Researcher: The target is a bacterial gamma-butyrobetaine hydroxylase-like N-terminal domain-containing protein: MATPRPTEITLHQQSRRLDIAFDDGQRFELPCEYLRVFSPSAEVRGHGPGQEVLQTGQRNVEISAIEPVGVYAVKLVFSDGHDTGLYSWDYLYDLGARQVSNWKSYLARLDQAGASRDVASPSPPKGKGGCSA

The starting nanobody is: EVQLVESGGGLVQPGGSLRLSCAASGFPFRLLLLAWYRQAPGKGRELVAGITSSGSTKYADSVKGRFTISRDNAKNTLYLQMNSLRPEDTAVYYCAADLSHRGKPFGDLDYWGQGTLVTVSS

Modeller: Every structure and outcome here comes from a computer prediction, with nothing measured in a lab.

Researcher: Numbering sequentially along each chain, what happens when the binder has tyrosine in place of Phe27, threonine in place of Ser100 and lysine in place of Tyr111?

Modeller: That variant is expected to be a weaker binder, so the starting design remains the incumbent. Neither can be placed reliably on the target, leaving no contacts to explain the difference.

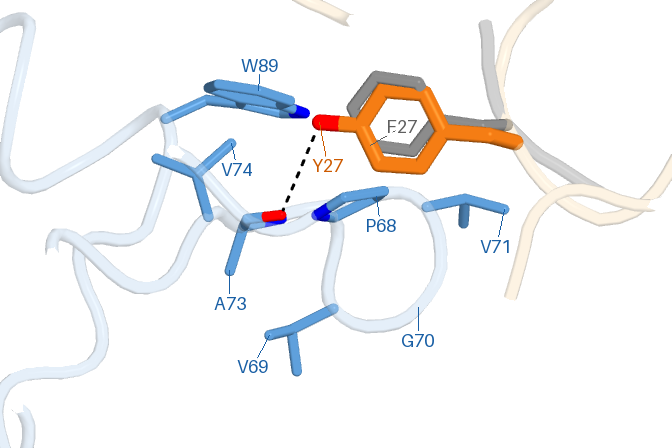
Tyrosine (orange) in place of Phe27 (gray), with target residues including Pro68, Val74 and Trp89 in blue. The close-ups each come from a single predicted structure, whose polar contacts are dashed; some don't hold up in repeat predictions, and the text doesn't count them.

Researcher: What about leucine in place of Pro28, tryptophan in place of Ser100 and histidine in place of Gly103?

Modeller: These are predicted to be tolerated, without a gain, and the incumbent stays. The variant does find a defined position: Leu28 meets target Pro6, Trp100 lies against target Ile9, Leu11 and Ile66, and His103 grazes target Leu11 and His12. Why this brings no advantage is unclear.

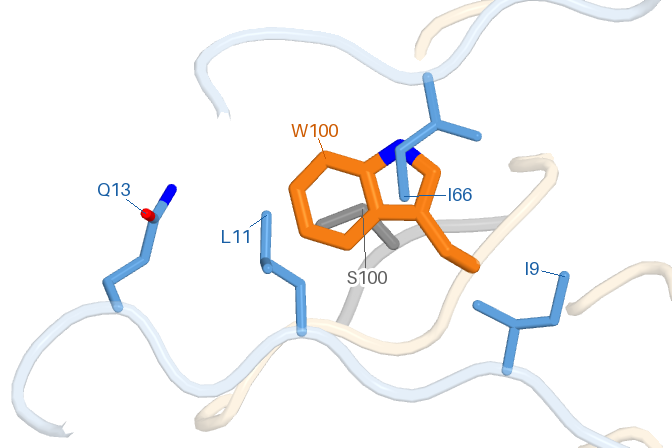
Tryptophan in place of Ser100 near target Ile9, Leu11 and Ile66, with the old binder overlaid on the new pose.

Researcher: And arginine in place of Ser54, isoleucine in place of Leu99 and arginine in place of His101?

Modeller: This is expected to be a stronger binder and becomes the incumbent. Where the start has no settled position, Ile99 in CDR3 now rests on the target's hydrophobic Ile9, Ile66 and Pro68. Arg54 in CDR2 forms a salt bridge with target Glu8, though near the like charge of target Arg27, and Arg101 brushes target Leu11 and Ile66. The credit cannot be divided among the three.

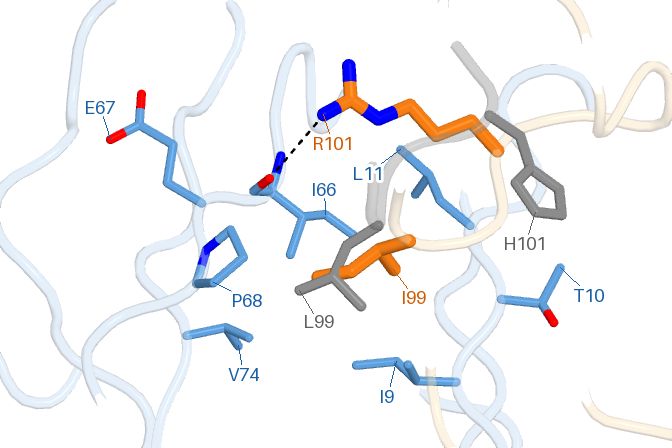
Isoleucine in place of Leu99 and arginine in place of His101, near target Ile9, Leu11, Ile66 and Pro68.

Researcher: How does it fare with threonine in place of Gly26, threonine in place of Ile99 and lysine in place of Arg102?

Modeller: The set is predicted to be severely damaging. In the incumbent, Gly26 skims target Gly70 and Val71, Ile99 covers the hydrophobic patch, and Arg102 makes a backbone hydrogen bond with target Leu11. The variant has no reliable placement. Polar threonine may suit that patch poorly, but it is not tested alone.

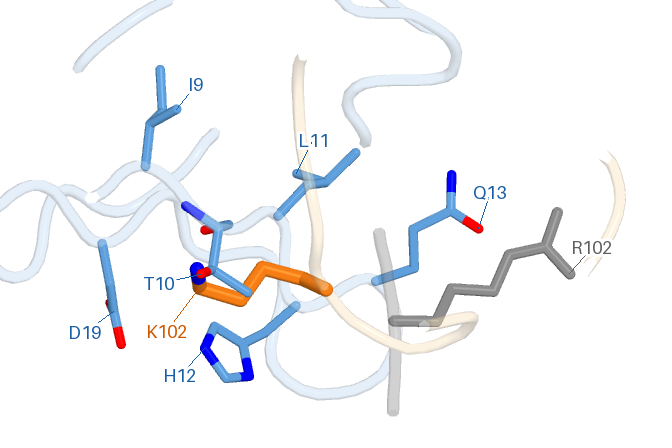
Lysine in place of Arg102, overlaid on the earlier pose near target Thr10, Leu11 and His12.

Researcher: Suppose we take arginine in place of Ser53, tryptophan in place of Arg101 and alanine in place of Tyr111.

Modeller: A much weaker binder is expected. Ser53 lightly contacts target Thr7 and Glu8 in the incumbent, Arg101 is similarly marginal, and Tyr111 leans on target Pro68. With the replacements, the docking becomes uncertain, perhaps through added bulk or the loss of the tyrosine ring.

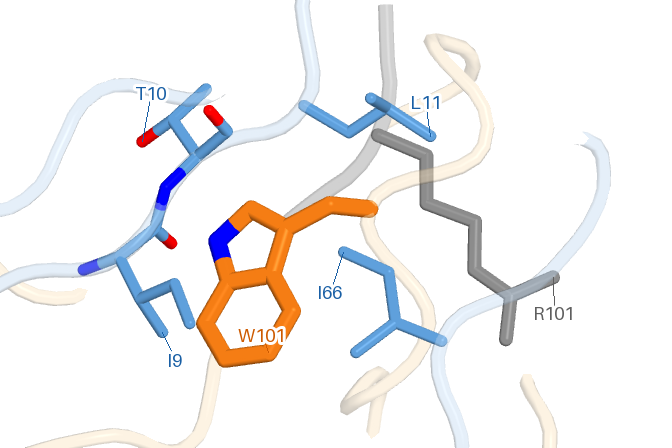
Tryptophan in place of Arg101, overlaid on the earlier pose near target Leu11 and Ile66.

Researcher: What does valine in place of Arg102 do alone?

Modeller: It is predicted to be advantageous and is carried forward. This CDR3 position keeps its hydrogen bond to the backbone of target Leu11 and adds contact with target His12. Valine favors an extended backbone, which plausibly suits pairing with this target strand.

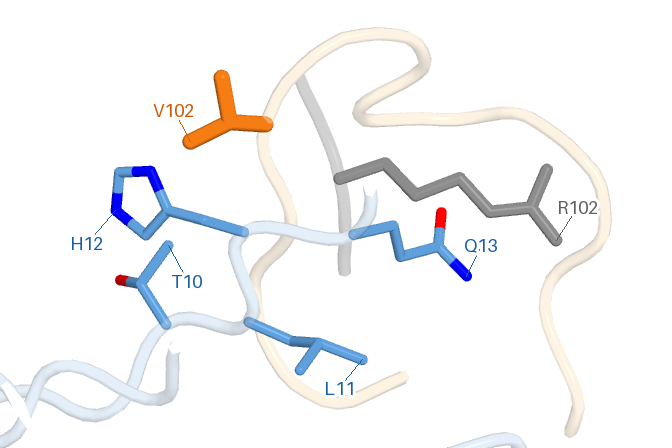
Valine in place of Arg102, beside target Leu11 and His12.

Researcher: And methionine in place of Phe27?

Modeller: That replacement is predicted to be damaging, so phenylalanine stays. Its ring, in CDR1, sits against target Pro68, Val74 and Trp89, whereas methionine retains only Pro68. A flexible chain seems to cover this hydrophobic surface less well than a broad ring.

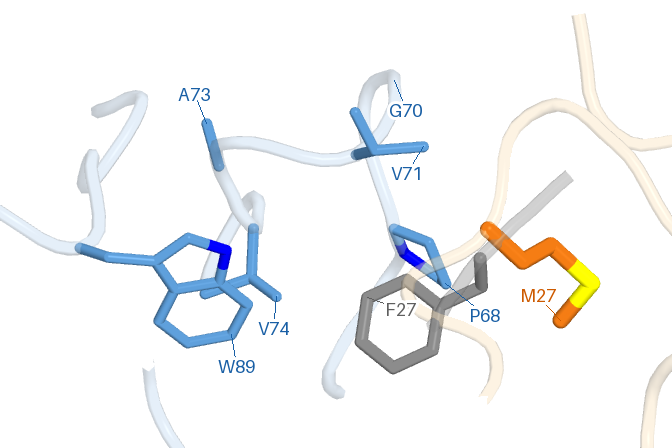
Methionine in place of Phe27, with target Pro68, Val74 and Trp89.

Researcher: What comes of isoleucine in place of Ser100?

Modeller: The variant is expected to be a weaker binder and is set aside. Ser100 lies against target Thr10 and bonds backbone to backbone with target Leu11. Isoleucine loses that bond and only skims target Ile9, Thr10 and Leu11, suggesting that its bulk holds CDR3 off the strand.

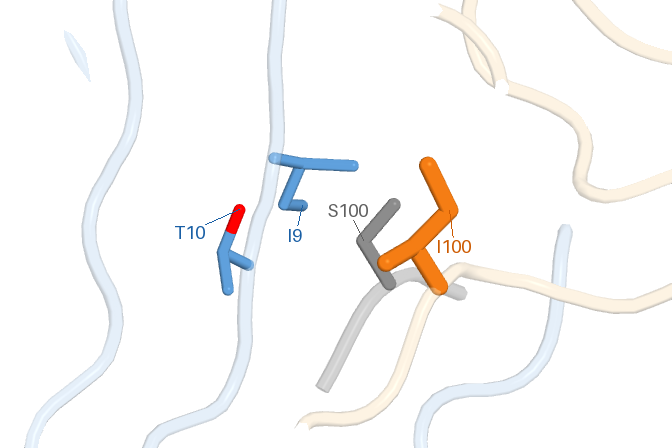
Isoleucine in place of Ser100, beside target Ile9 and Thr10.

Researcher: How about glutamate in place of Ile99?

Modeller: It is predicted to be highly damaging. Ile99 nestles against target Ile9 and Ile66, and with glutamate the binder has no dependable position. The likely cause is the cost of burying a charge against nonpolar side chains.

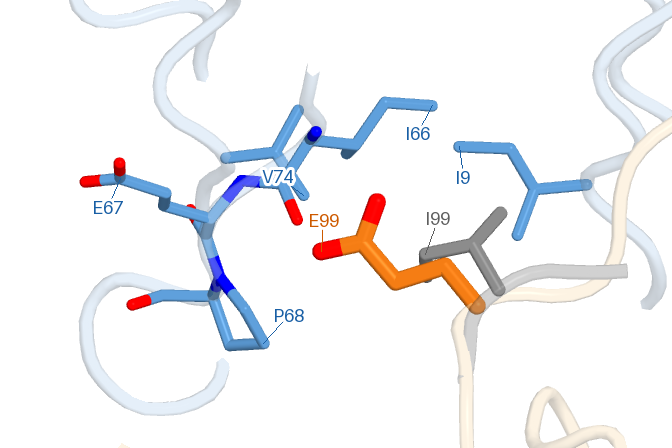
Glutamate in place of Ile99, overlaid on the earlier pose near target Ile9, Ile66 and Pro68.

Researcher: What if tyrosine goes in place of each of Phe27, Arg30 and Leu31?

Modeller: That is expected to be a far weaker binder. In the incumbent's CDR1, Phe27 covers its hydrophobic surface, Arg30 meets target Thr7, and Leu31 fits against target Pro6 through Ile9 and Trp89. The variant cannot be docked with confidence. Tyrosine's size and hydroxyl may be hard to accommodate, though no single position can be blamed.

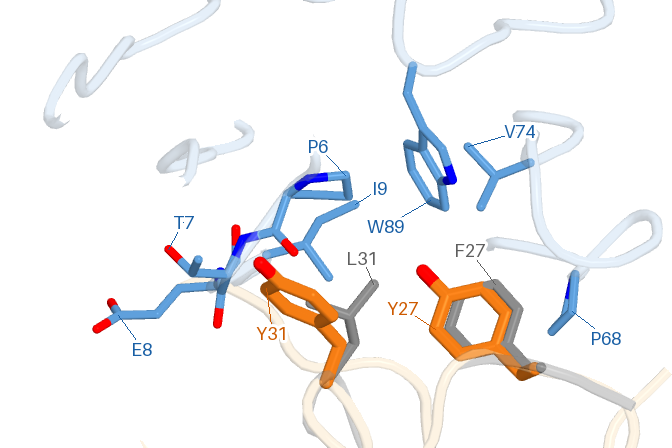
Tyrosine in place of Leu31 and Phe27, overlaid on the earlier pose near target Pro6, Ile9, Pro68 and Trp89.

Researcher: And threonine in place of Phe27, aspartate in place of Leu31 and alanine in place of Val102?

Modeller: Together they are predicted to be severely damaging. The incumbent's contacts from Phe27 and Leu31 around target Trp89, and from Val102 to target His12, give way to an uncertain placement. Each replacement removes nonpolar surface and aspartate adds a charge, so any could contribute.

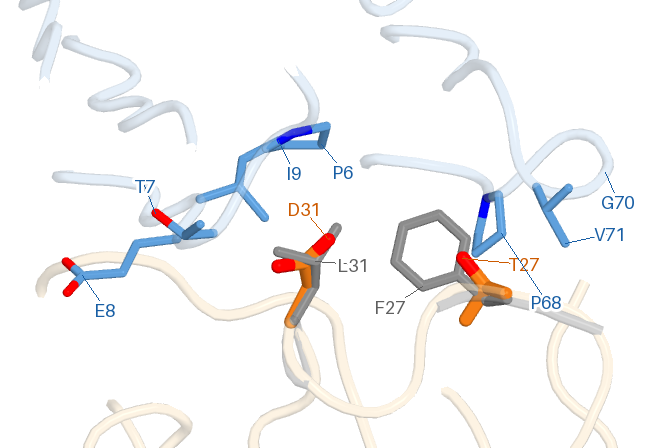
Aspartate in place of Leu31 and threonine in place of Phe27, overlaid on the earlier pose near target Pro6, Ile9 and Pro68.

Researcher: Consider tyrosine in place of Arg54, phenylalanine in place of Arg101 and leucine in place of Val102.

Modeller: The expectation is a much weaker binder, so the incumbent holds. Arg54's salt bridge to target Glu8 is removed, and Arg101's faint contacts and Val102's backbone bond cannot be traced in a variant with no clear position. Which change matters most is unresolved.

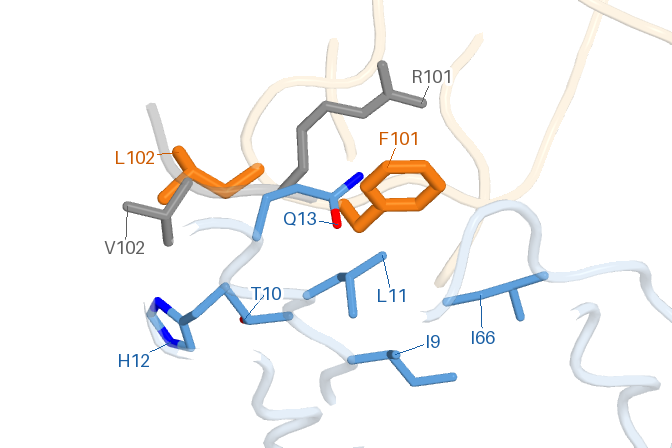
Phenylalanine in place of Arg101 and leucine in place of Val102, near target Thr10, Leu11 and His12.

Researcher: What about serine in place of Arg54, methionine in place of Ile99 and arginine in place of Val102?

Modeller: This combination is predicted to be tolerated, but does not displace the incumbent. Ser54 loses the salt bridge, while Met99 keeps target Ile9 and Ile66 and reaches Pro68. Arg102 retains the backbone bond and contacts target Thr10 and His12. The salt bridge thus appears dispensable here, although the added contacts may be compensating.

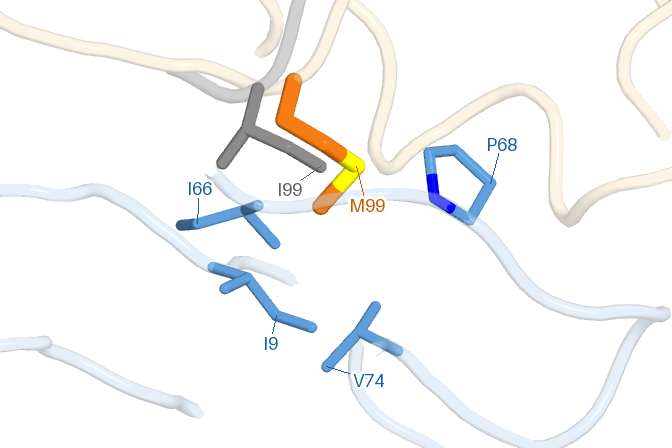
Methionine in place of Ile99, with target Ile9, Ile66 and Pro68.

Researcher: What follows from tyrosine in place of Gly103?

Modeller: It is expected to give a much stronger binder, which becomes the incumbent. Glycine has no lasting target contact, whereas Tyr103 lies against target Gln13 and makes a backbone hydrogen bond to it. Its neighbors also engage Gln13, Arg101 by packing and Val102 through a backbone hydrogen bond. Replacing flexible glycine may steady this whole stretch of CDR3.

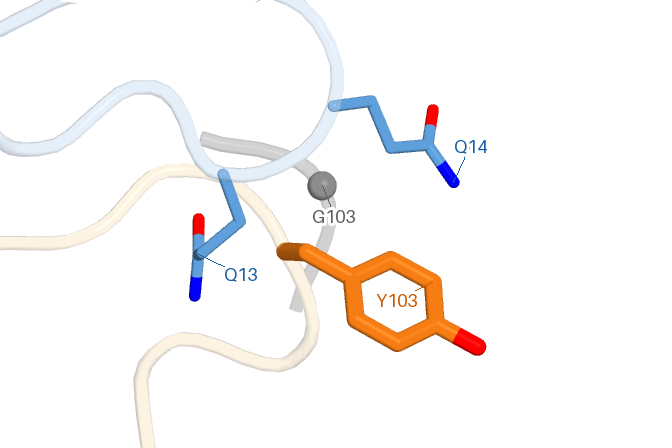
Tyrosine in place of Gly103, beside target Gln13 and Gln14.

Researcher: And glycine in place of Pro28, valine in place of Leu31 and asparagine in place of Asp98?

Modeller: These are predicted to be very damaging. In the incumbent, Pro28 rests on target Val71, Leu31 spans target Pro6 through Ile9 and Trp89, and Asp98 grazes target Ile66. No trustworthy arrangement emerges for the variant. A looser CDR1, a shorter side chain at 31 or the lost charge could each be responsible.

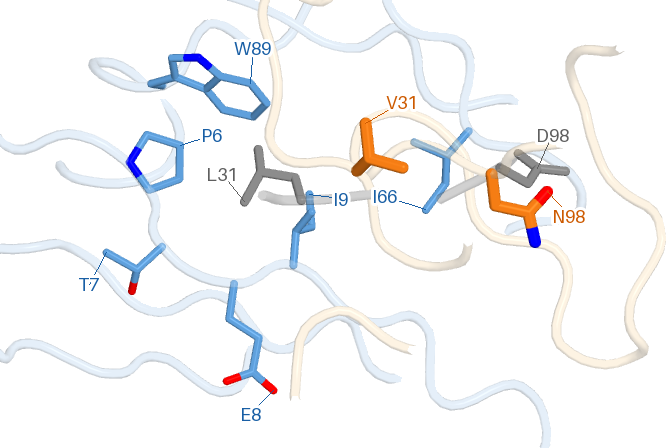
Valine in place of Leu31 and asparagine in place of Asp98, overlaid on the earlier pose near target Ile9, Ile66 and Trp89.

Researcher: How about isoleucine in place of Arg30, methionine in place of Leu34 and serine in place of Asp110?

Modeller: The set is predicted to be advantageous, and all three are kept. Ile30 contacts target Thr7 just as arginine does, and positions 34 and 110 have no steady target contact before or after. Binder Ile99 regains contact with target Ile9, so the benefit may be indirect.

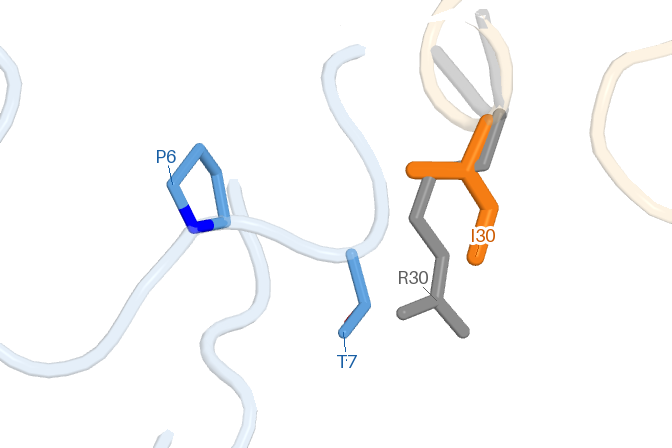
Isoleucine in place of Arg30, beside target Pro6 and Thr7.

Researcher: What happens with threonine in place of Ser53, glutamate in place of Gly107 and leucine in place of Tyr111?

Modeller: A stronger binder is expected, and it takes over as incumbent. Positions 53 and 107 make no consistent contact in either design, and Leu111 touches target Pro68 more lightly than tyrosine does. The contacts do not explain the gain.

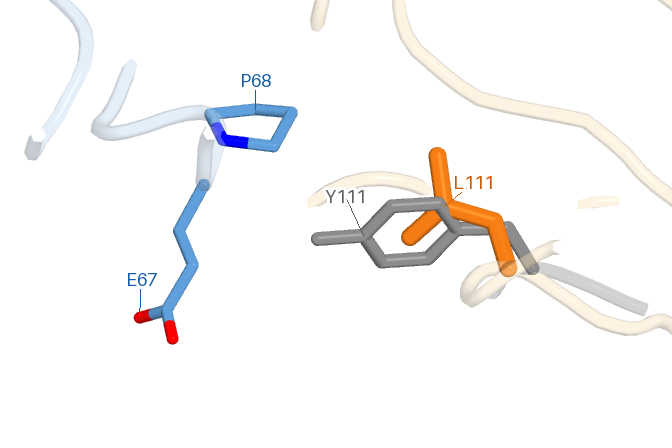
Leucine in place of Tyr111, near target Glu67 and Pro68.

Researcher: And leucine in place of Tyr103?

Modeller: It is predicted to be tolerated, with no clear change, so tyrosine stays. Leucine preserves both the backbone hydrogen bond and the packing with target Gln13, and also reaches target Gln14. An aromatic ring therefore seems unnecessary here.

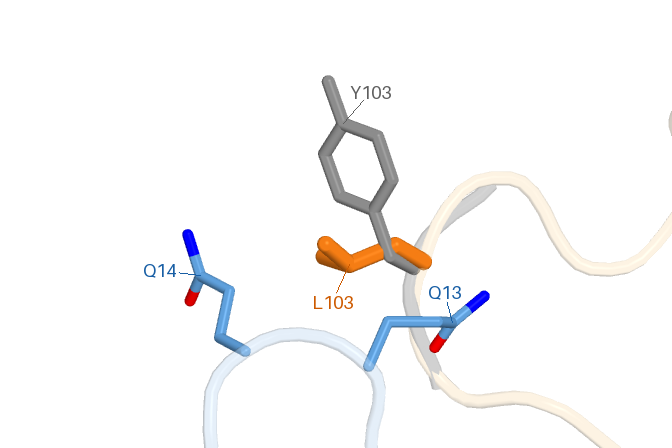
Leucine in place of Tyr103, beside target Gln13 and Gln14.

Researcher: Which design comes out best overall?

Modeller: The incumbent carrying Ile30, Met34, Thr53, Arg54, Ile99, Arg101, Val102, Tyr103, Glu107, Ser110 and Leu111 is expected to be a far stronger binder than the start, with a confidently modelled interface. Its sequence is: EVQLVESGGGLVQPGGSLRLSCAASGFPFILLLMAWYRQAPGKGRELVAGITTRGSTKYADSVKGRFTISRDNAKNTLYLQMNSLRPEDTAVYYCAADISRVYKPFEDLSLWGQGTLVTVSS

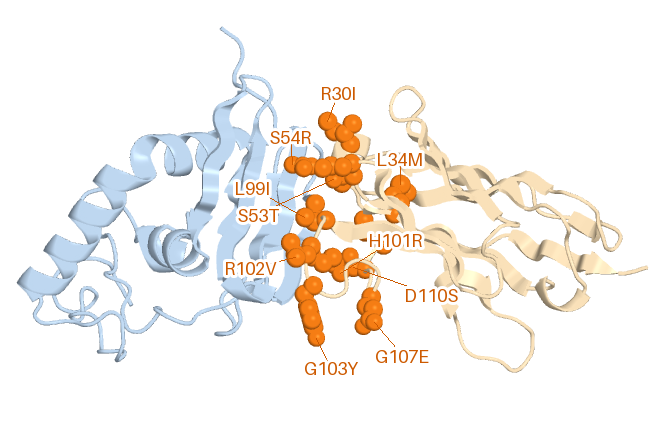
The final complex, with the target pale blue, the binder pale orange and side chains that differ from the start as orange spheres.

Researcher: What does this target want from a binder?

Modeller: The predictions favor hydrophobic packing beside backbone pairing. In CDR1, they favor phenylalanine at 27 against target Pro68, Val74 and Trp89. Leu31 covers target Pro6 through Ile9 and Trp89, and Pro28 meets target Val71, though neither is varied alone. In CDR3, position 99 suits a nonpolar side chain such as isoleucine or methionine against target Ile9 and Ile66.

Along the target strand, they favor a small serine at 100 and valine at 102, both bonded to the backbone of target Leu11, followed by tyrosine or leucine at 103 to engage target Gln13. Arg54's salt bridge to target Glu8 looks optional. They argue against glutamate at 99, isoleucine at 100, methionine at 27 and glycine at 103 and, less specifically, against combinations that resize the hydrophobic CDR1 side chains at 27 and 31 or make them polar.